Shaping a nanobody against a bacterial DUF3303 protein

A glutamate sits on a helix of our target, a bacterial DUF3303 domain-containing protein, and places a negative charge right beside a greasy methionine. Our binder, a nanobody of 121 residues, covers this pair and reaches across to the target's strands. The effects on binding that we will discuss are plausible, but they and the structures behind them are computed, with nothing measured.

Here is the target: MRFITTFKKTKECSFGSWLKLVDDLKPHMQKNGLKLIVATETEDGTRIYDIAEAETMEGITAFMSDPEVIRMRQEAGVDTDSQEVVSAVSEYHIFQN

And here is the starting nanobody: QLQLVESGGGLVQAGGSMRLSCAASGTTRKIIPGWHRQAPGKQRELVARIFKVLTEYDDSVKGRFTISRDNTKNTVYLQMNSLKVEDTAVYYCAAQRVFMEGGKRKTETYWGQGTQVTVSS

Computed backbone of the complex, before any changes:
Amino acid sequence: MRFITTFKKTKECSFGSWLKLVDDLKPHMQKNGLKLIVATETEDGTRIYDIAEAETMEGITAFMSDPEVIRMRQEAGVDTDSQEVVSAVSEYHIFQN
Amino acid sequence: QLQLVESGGGLVQAGGSMRLSCAASGTTRKIIPGWHRQAPGKQRELVARIFKVLTEYDDSVKGRFTISRDNTKNTVYLQMNSLKVEDTAVYYCAAQRVFMEGGKRKTETYWGQGTQVTVSS
Repeated sequence: MRFITTFKKTKECSFGSWLKLVDDLKPHMQKNGLKLIVATETEDGTRIYDIAEAETMEGITAFMSDPEVIRMRQEAGVDTDSQEVVSAVSEYHIFQN
Repeated sequence: QLQLVESGGGLVQAGGSMRLSCAASGTTRKIIPGWHRQAPGKQRELVARIFKVLTEYDDSVKGRFTISRDNTKNTVYLQMNSLKVEDTAVYYCAAQRVFMEGGKRKTETYWGQGTQVTVSS
């Protein structure tokens, strides 16, 4: 299943710092059958939108409720309570221009 | 502490429609509510699940059944259209709480009492 998500973060959590967090989270994502496809940050630096894929709903809930994942995200400046699923999606494309 | 109460089952003619409701009491955060069914002589099987805006359906009910939720009422619905005799089963509301304990995924499943749906030809 594929979907668009969004969440808030502090401005002090740069996009580069957030990408480092994603690298550190990779084992937790793989364990739960999750991967990120693309991410972008709002101009004011306070919100991320991303396209993610999940093998199962159980993987989504396990990842989001994992105390270690919550701790790592919060320490990096992510507002874990702000996490939302914007929409289920079917297709995506990355243009190589 | 999570209790589920189904309603809306009964007898219906093939081609008819029926709506099941499942009211939850207790905490509903971080759960995956859904519907399962058990036909005579068969194992209980998933019919539909919903998590936020994400939905899953068994292939046999796609396009005929719709799962939805009303968060203000802590209620999940299953709208069943174009009913077939093979849809005859006991329908169970379910809620799955999936979490991590000691680095391992754990699942707790809460079940309603079941409601009989009978589709006559």

We number each chain sequentially, without an antibody scheme. At the start, the binder's Arg49 forms a salt bridge with that glutamate, Glu58, while its Ile32 and Phe51 rest against the target's Met57 and Thr61. Binder residues 52 to 54, in CDR2, lie along the strand around the target's Val85, and CDR3 covers the target's helix near Ala62. Each step mutates the best design so far, which we call the reference.

We begin with I50V and R105S, and the binder with both is predicted to underperform the reference. Binder position 50 only grazes the target's Met57 either way. The binder's Arg105, however, hydrogen-bonds to the target's Asn32 and lies against Glu58 and Ala62, whereas serine just brushes Ala62. Lost reach is a likely cause, though we cannot separate the two mutations.

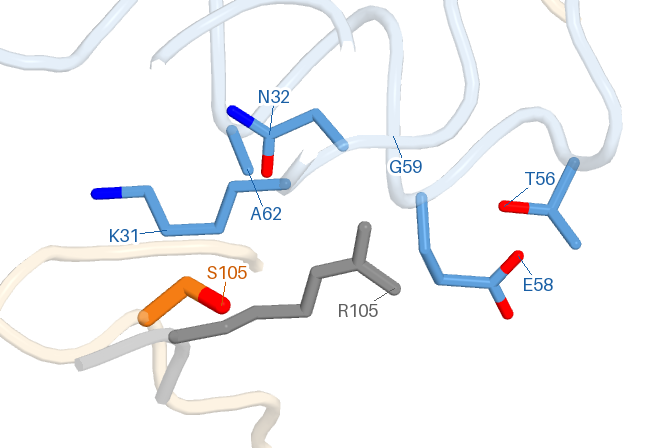
R105S near the target's Asn32, Glu58 and Ala62, with the old side chain gray, the new one orange and target residues blue. Only one of the repeated predictions is pictured each time, with dashes for its possible hydrogen bonds; some don't hold up in repeat predictions, and the text doesn't count them.

Next come L54I and R105Y. In the prediction, this variant looks like a far worse binder than the reference. The binder's Leu54 normally nestles against the target's Phe3, Val85 and Ala88, a nonpolar patch well suited to leucine. The variant cannot be placed reliably on the target, so we have no new contacts to tell us which mutation does the damage.

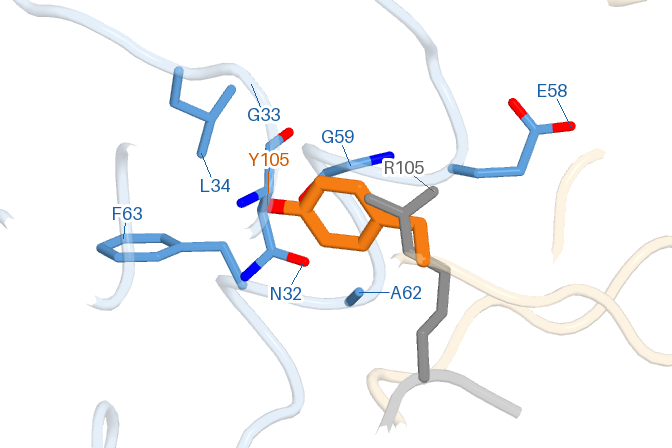
R105Y, with the variant laid onto the earlier design's pose, near the target's Asn32, Glu58 and Ala62.

Judged against the reference, K52Q with T107S confers improved predicted binding. The binder's Lys52 simply leans on the target's Val85. Glutamine keeps that contact and adds a hydrogen bond to the Val85 backbone, a natural partner for an amide. Binder position 107 makes no lasting contact before or after, while the binder's Gln96 now meets the target's Glu58. The hydrogen bond is an attractive explanation, but the gain belongs to the pair, and we carry both forward.

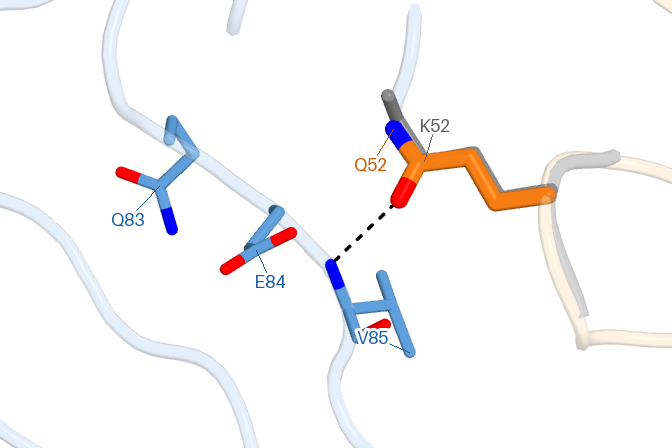
K52Q beside the target's Gln83, Glu84 and Val85.

The binder with V98M underperforms this new reference in the calculation. The binder's Val98 touches the target's Glu58, and methionine extends to Thr61 and Ala62, with a backbone hydrogen bond to Ser65. Meanwhile the binder's Met100 loses its hold on the target's Ala62. Perhaps the two methionines compete for one surface, so that extra contacts at one position cost something nearby.

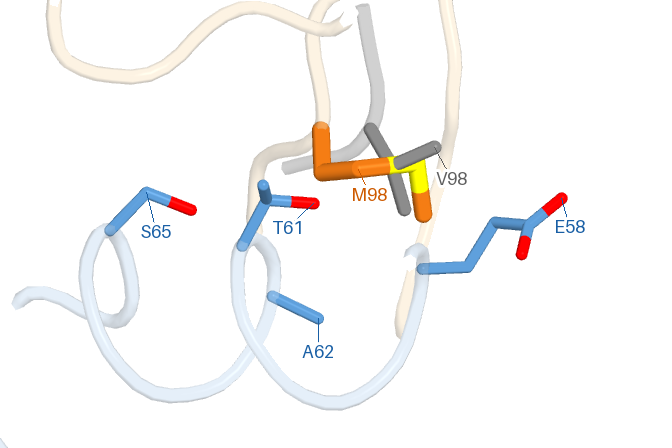
V98M against the target's Glu58, Thr61, Ala62 and Ser65.

As modelled, the K30V variant looks like neither a better nor a worse binder than the reference. The binder's Lys30 skims the target's Thr61, Met64 and Ser65, and valine settles more firmly on Thr61 and Ser65. That closer fit brings no evident benefit, so lysine stays.

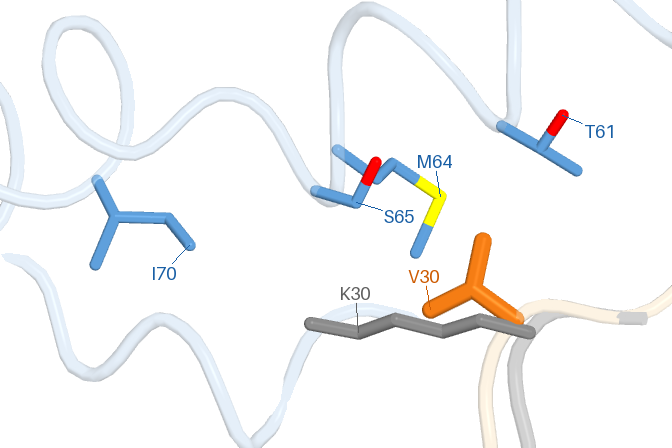
K30V near the target's Thr61, Met64 and Ser65.

Set against the reference, V53A improves computed binding. Valine and alanine at this binder position both contact the target's Val85 and Ser87, so the contacts alone do not explain the gain. One possibility is that a lone methyl group lets CDR2 sit more comfortably against the strand. Ala53 joins the reference.

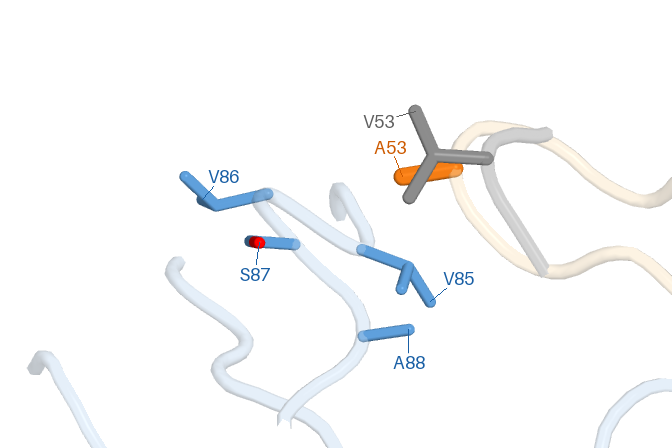
V53A along the target's strand from Val85 to Ala88.

The binder with I32S and R105H is predicted to fall far short of the reference. The binder's Ile32 covers the target's Met57, Glu58 and Thr61, but serine hardly reaches the helix. At binder position 105, histidine keeps arginine's contact with the target's Glu58 and hydrogen-bonds to Asn32. Elsewhere, the binder's Met100 leaves the target's Ala62 and Asp66, and the binder's Glu56 comes close to the like charge of the target's Glu58. Losing isoleucine's nonpolar cover plausibly matters, although this step does not isolate it.

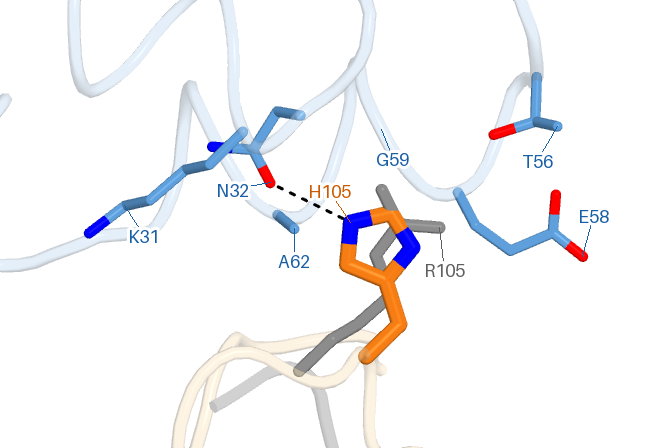
R105H near the target's Asn32, Glu58 and Ala62.

The A53I variant comes out of the calculation looking like a worse binder than the reference. Isoleucine meets the same target residues as alanine, Val85 and Ser87. Alanine has now beaten two larger, branched side chains here, which suggests that there is little room beside the strand.

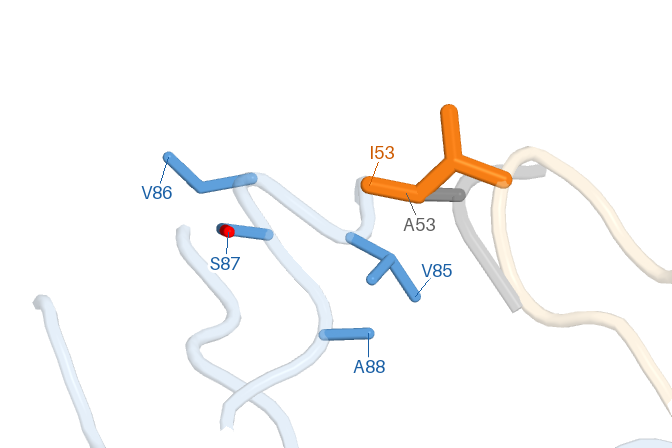
A53I beside the target's Val85, Val86 and Ser87.

Compared with the reference, R29S confers no change in expected binding. The binder's Arg29 has only a glancing contact with the target's Asp81, and serine has no stable contact at all. There seems to be little to lose here in this design, and we keep arginine.

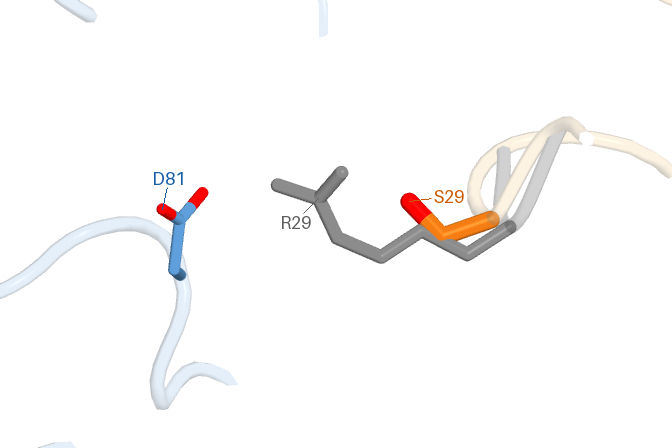
R29S near the target's Asp81.

The binder with Q52S underperforms the reference in the prediction. The binder's Gln52 lies against the target's Glu84 and Val85 and hydrogen-bonds to the Val85 backbone, while serine retains only the packing against Val85. The binder's Ala53 also loses the target's Ser87, and its Leu54 loses Val85. Serine can form hydrogen bonds, but it is probably too short to make this one.

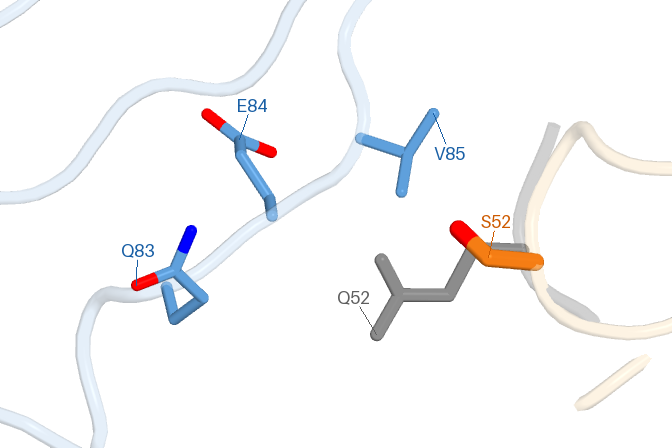
Q52S beside the target's Gln83, Glu84 and Val85.

The Q52V variant, as modelled, looks like a far worse binder than the reference. Valine touches the target's Val85 but gives up Glu84, and its side chain cannot hydrogen-bond. Next door, the binder's Ala53 loses both of its target partners, Val85 and Ser87. Branching close to the backbone may disturb the loop, adding to the cost of the missing bond.

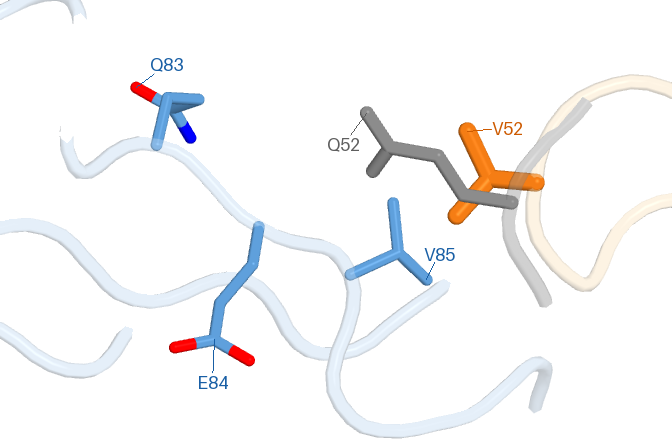
Q52V facing the target's Gln83, Glu84 and Val85.

Judged against the reference, K30D leaves predicted binding about the same. Aspartate trades lysine's faint contacts with the target's Thr61, Met64 and Ile70 for a firmer one with Ser65. The binder's Val98 gains a backbone hydrogen bond to the target's Thr61, while its Phe51 and Met100 lose the target's Met64 and Lys31, respectively. Positive, nonpolar and negative side chains have now fared alike at binder position 30, and lysine remains.

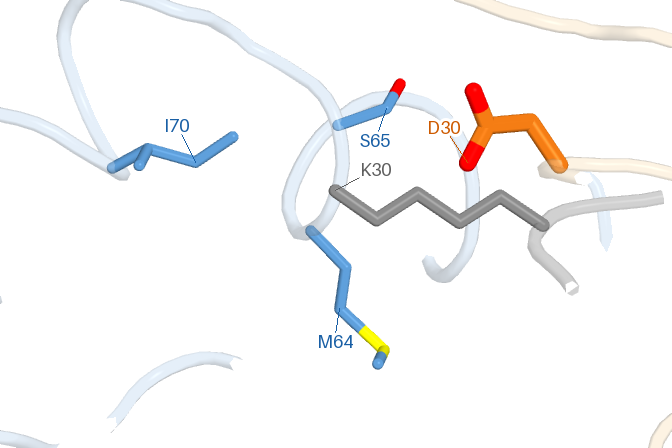
K30D near the target's Met64, Ser65 and Ile70.

The binder with K30R and Q52M is expected to underperform the reference. Its Arg30 rests on the target's Ser65. Its Met52 preserves glutamine's contacts with the target's Glu84 and Val85 but lacks the hydrogen bond, and its Ala53 slips off the target's Ser87. This step cannot assign blame, but it fits the idea that position 52 needs the amide as well as the length.

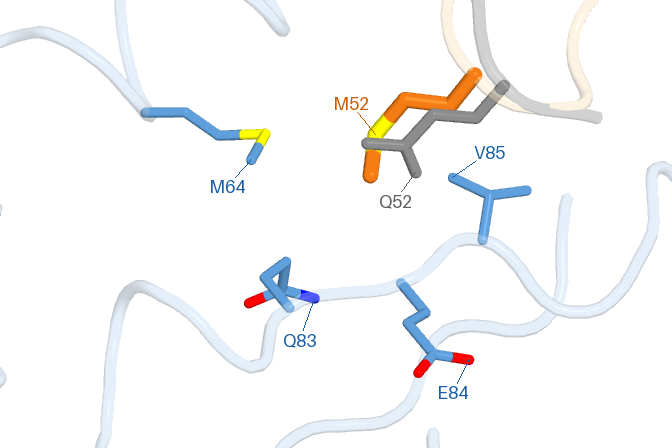
Q52M near the target's Gln83, Glu84 and Val85.

The variant with F51M and Q52S looks, by computation, like a worse binder than the reference. The ring of the binder's Phe51 spans the target's Met57, Ile60, Thr61 and Met64, whereas methionine reaches only Met57 and Ile60. The target's Thr61 also loses the binder's Ile32, though it gains the binder's Val98. Serine again lacks the bond to the strand, and because Q52S is unfavorable alone, we cannot say what F51M itself costs.

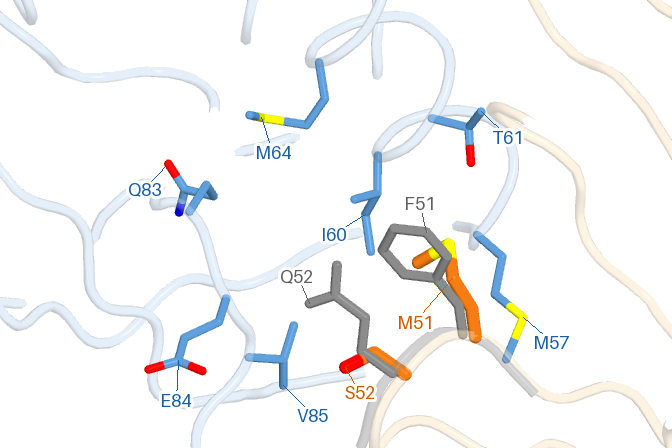
F51M and Q52S with the target's Met57, Ile60, Thr61, Met64, Glu84 and Val85.

Relative to the reference, R105Y alone confers diminished predicted binding. Tyrosine abandons arginine's contact with the target's Glu58 and moves onto Ala62 and Asp66, hydrogen-bonding to the latter. The binder's Val98 also loses Glu58, and its Met100 exchanges the target's Lys31 and Ala62 for Pro67. A flexible, positive side chain may suit this acidic surface better than a rigid ring that displaces its neighbors.

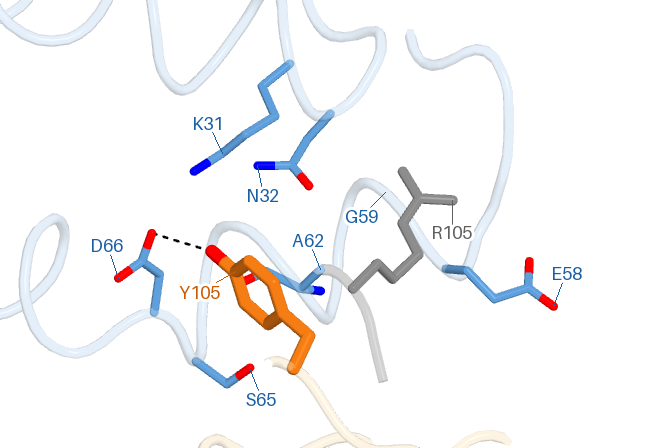
R105Y near the target's Glu58, Ala62 and Asp66.

The binder with I31L and M100T is predicted to outbind the reference by a wide margin. Binder position 31 has no persistent target contact in either form. The binder's Met100 lies against the target's Lys31, Ala62 and Asp66. Threonine keeps Asp66, hydrogen-bonds to the backbone of Ala62, and uses its own backbone to bond to Ser65.

CDR1 gains contacts too. The binder's Arg29 now hydrogen-bonds to the backbone of the target's Asp81 and Gln83, and its Lys30 forms a salt bridge with Asp81, although its Phe51 loses the target's Met64. Threonine may anchor CDR3 while leucine repositions CDR1, but neither mutation is tested alone. We keep both.

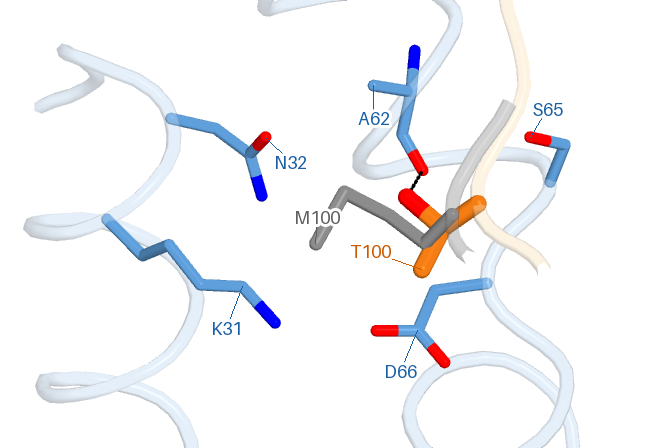
M100T near the target's Lys31, Ala62, Ser65 and Asp66.

That gives us the best design of the series, which carries I31L, K52Q, V53A, M100T and T107S and is predicted to bind far better than the start.

Its sequence is: QLQLVESGGGLVQAGGSMRLSCAASGTTRKLIPGWHRQAPGKQRELVARIFQALTEYDDSVKGRFTISRDNTKNTVYLQMNSLKVEDTAVYYCAAQRVFTEGGKRKSETYWGQGTQVTVSS

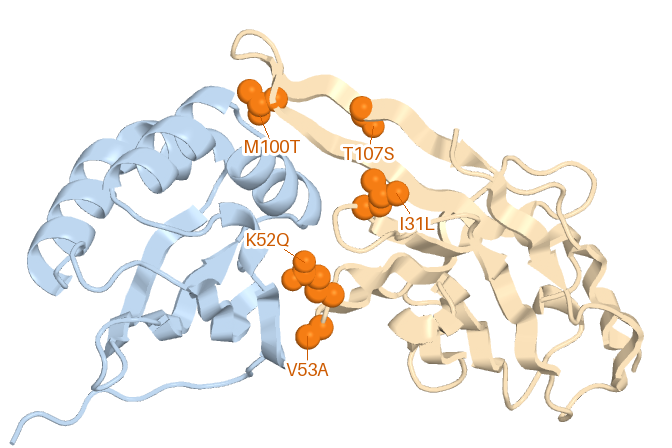
The whole final complex, with the target pale blue, the binder pale orange and the side chains that differ from the start as orange spheres.

So what does this target want? On its helix, the predictions favor nonpolar cover for Met57 and Thr61, supplied by the binder's Ile32 and Phe51, and positive side chains near Glu58, supplied by the binder's Arg49 and Arg105. On its strand, they favor glutamine at binder position 52 to reach the Val85 backbone and a small alanine at 53, with the binder's Leu54 on the nonpolar patch around the target's Phe3. Single mutations support the choices at 52, 53, 98 and 105. The case for 32, 51 and 54 rests on contacts and paired mutations, and that for 49 on contacts alone.

The predictions also favor a compact Val98 in the binder, and its hydrogen-bonding Thr100 together with Leu31. Binder positions 29 and 30 tolerate the mutations tried while they sit loosely, but may be less forgiving once they engage the target's Asp81. What the predictions discourage is adding bulk at 53 or 98, giving up the amide at 52, and replacing the arginine at 105, even with a residue that makes new contacts of its own.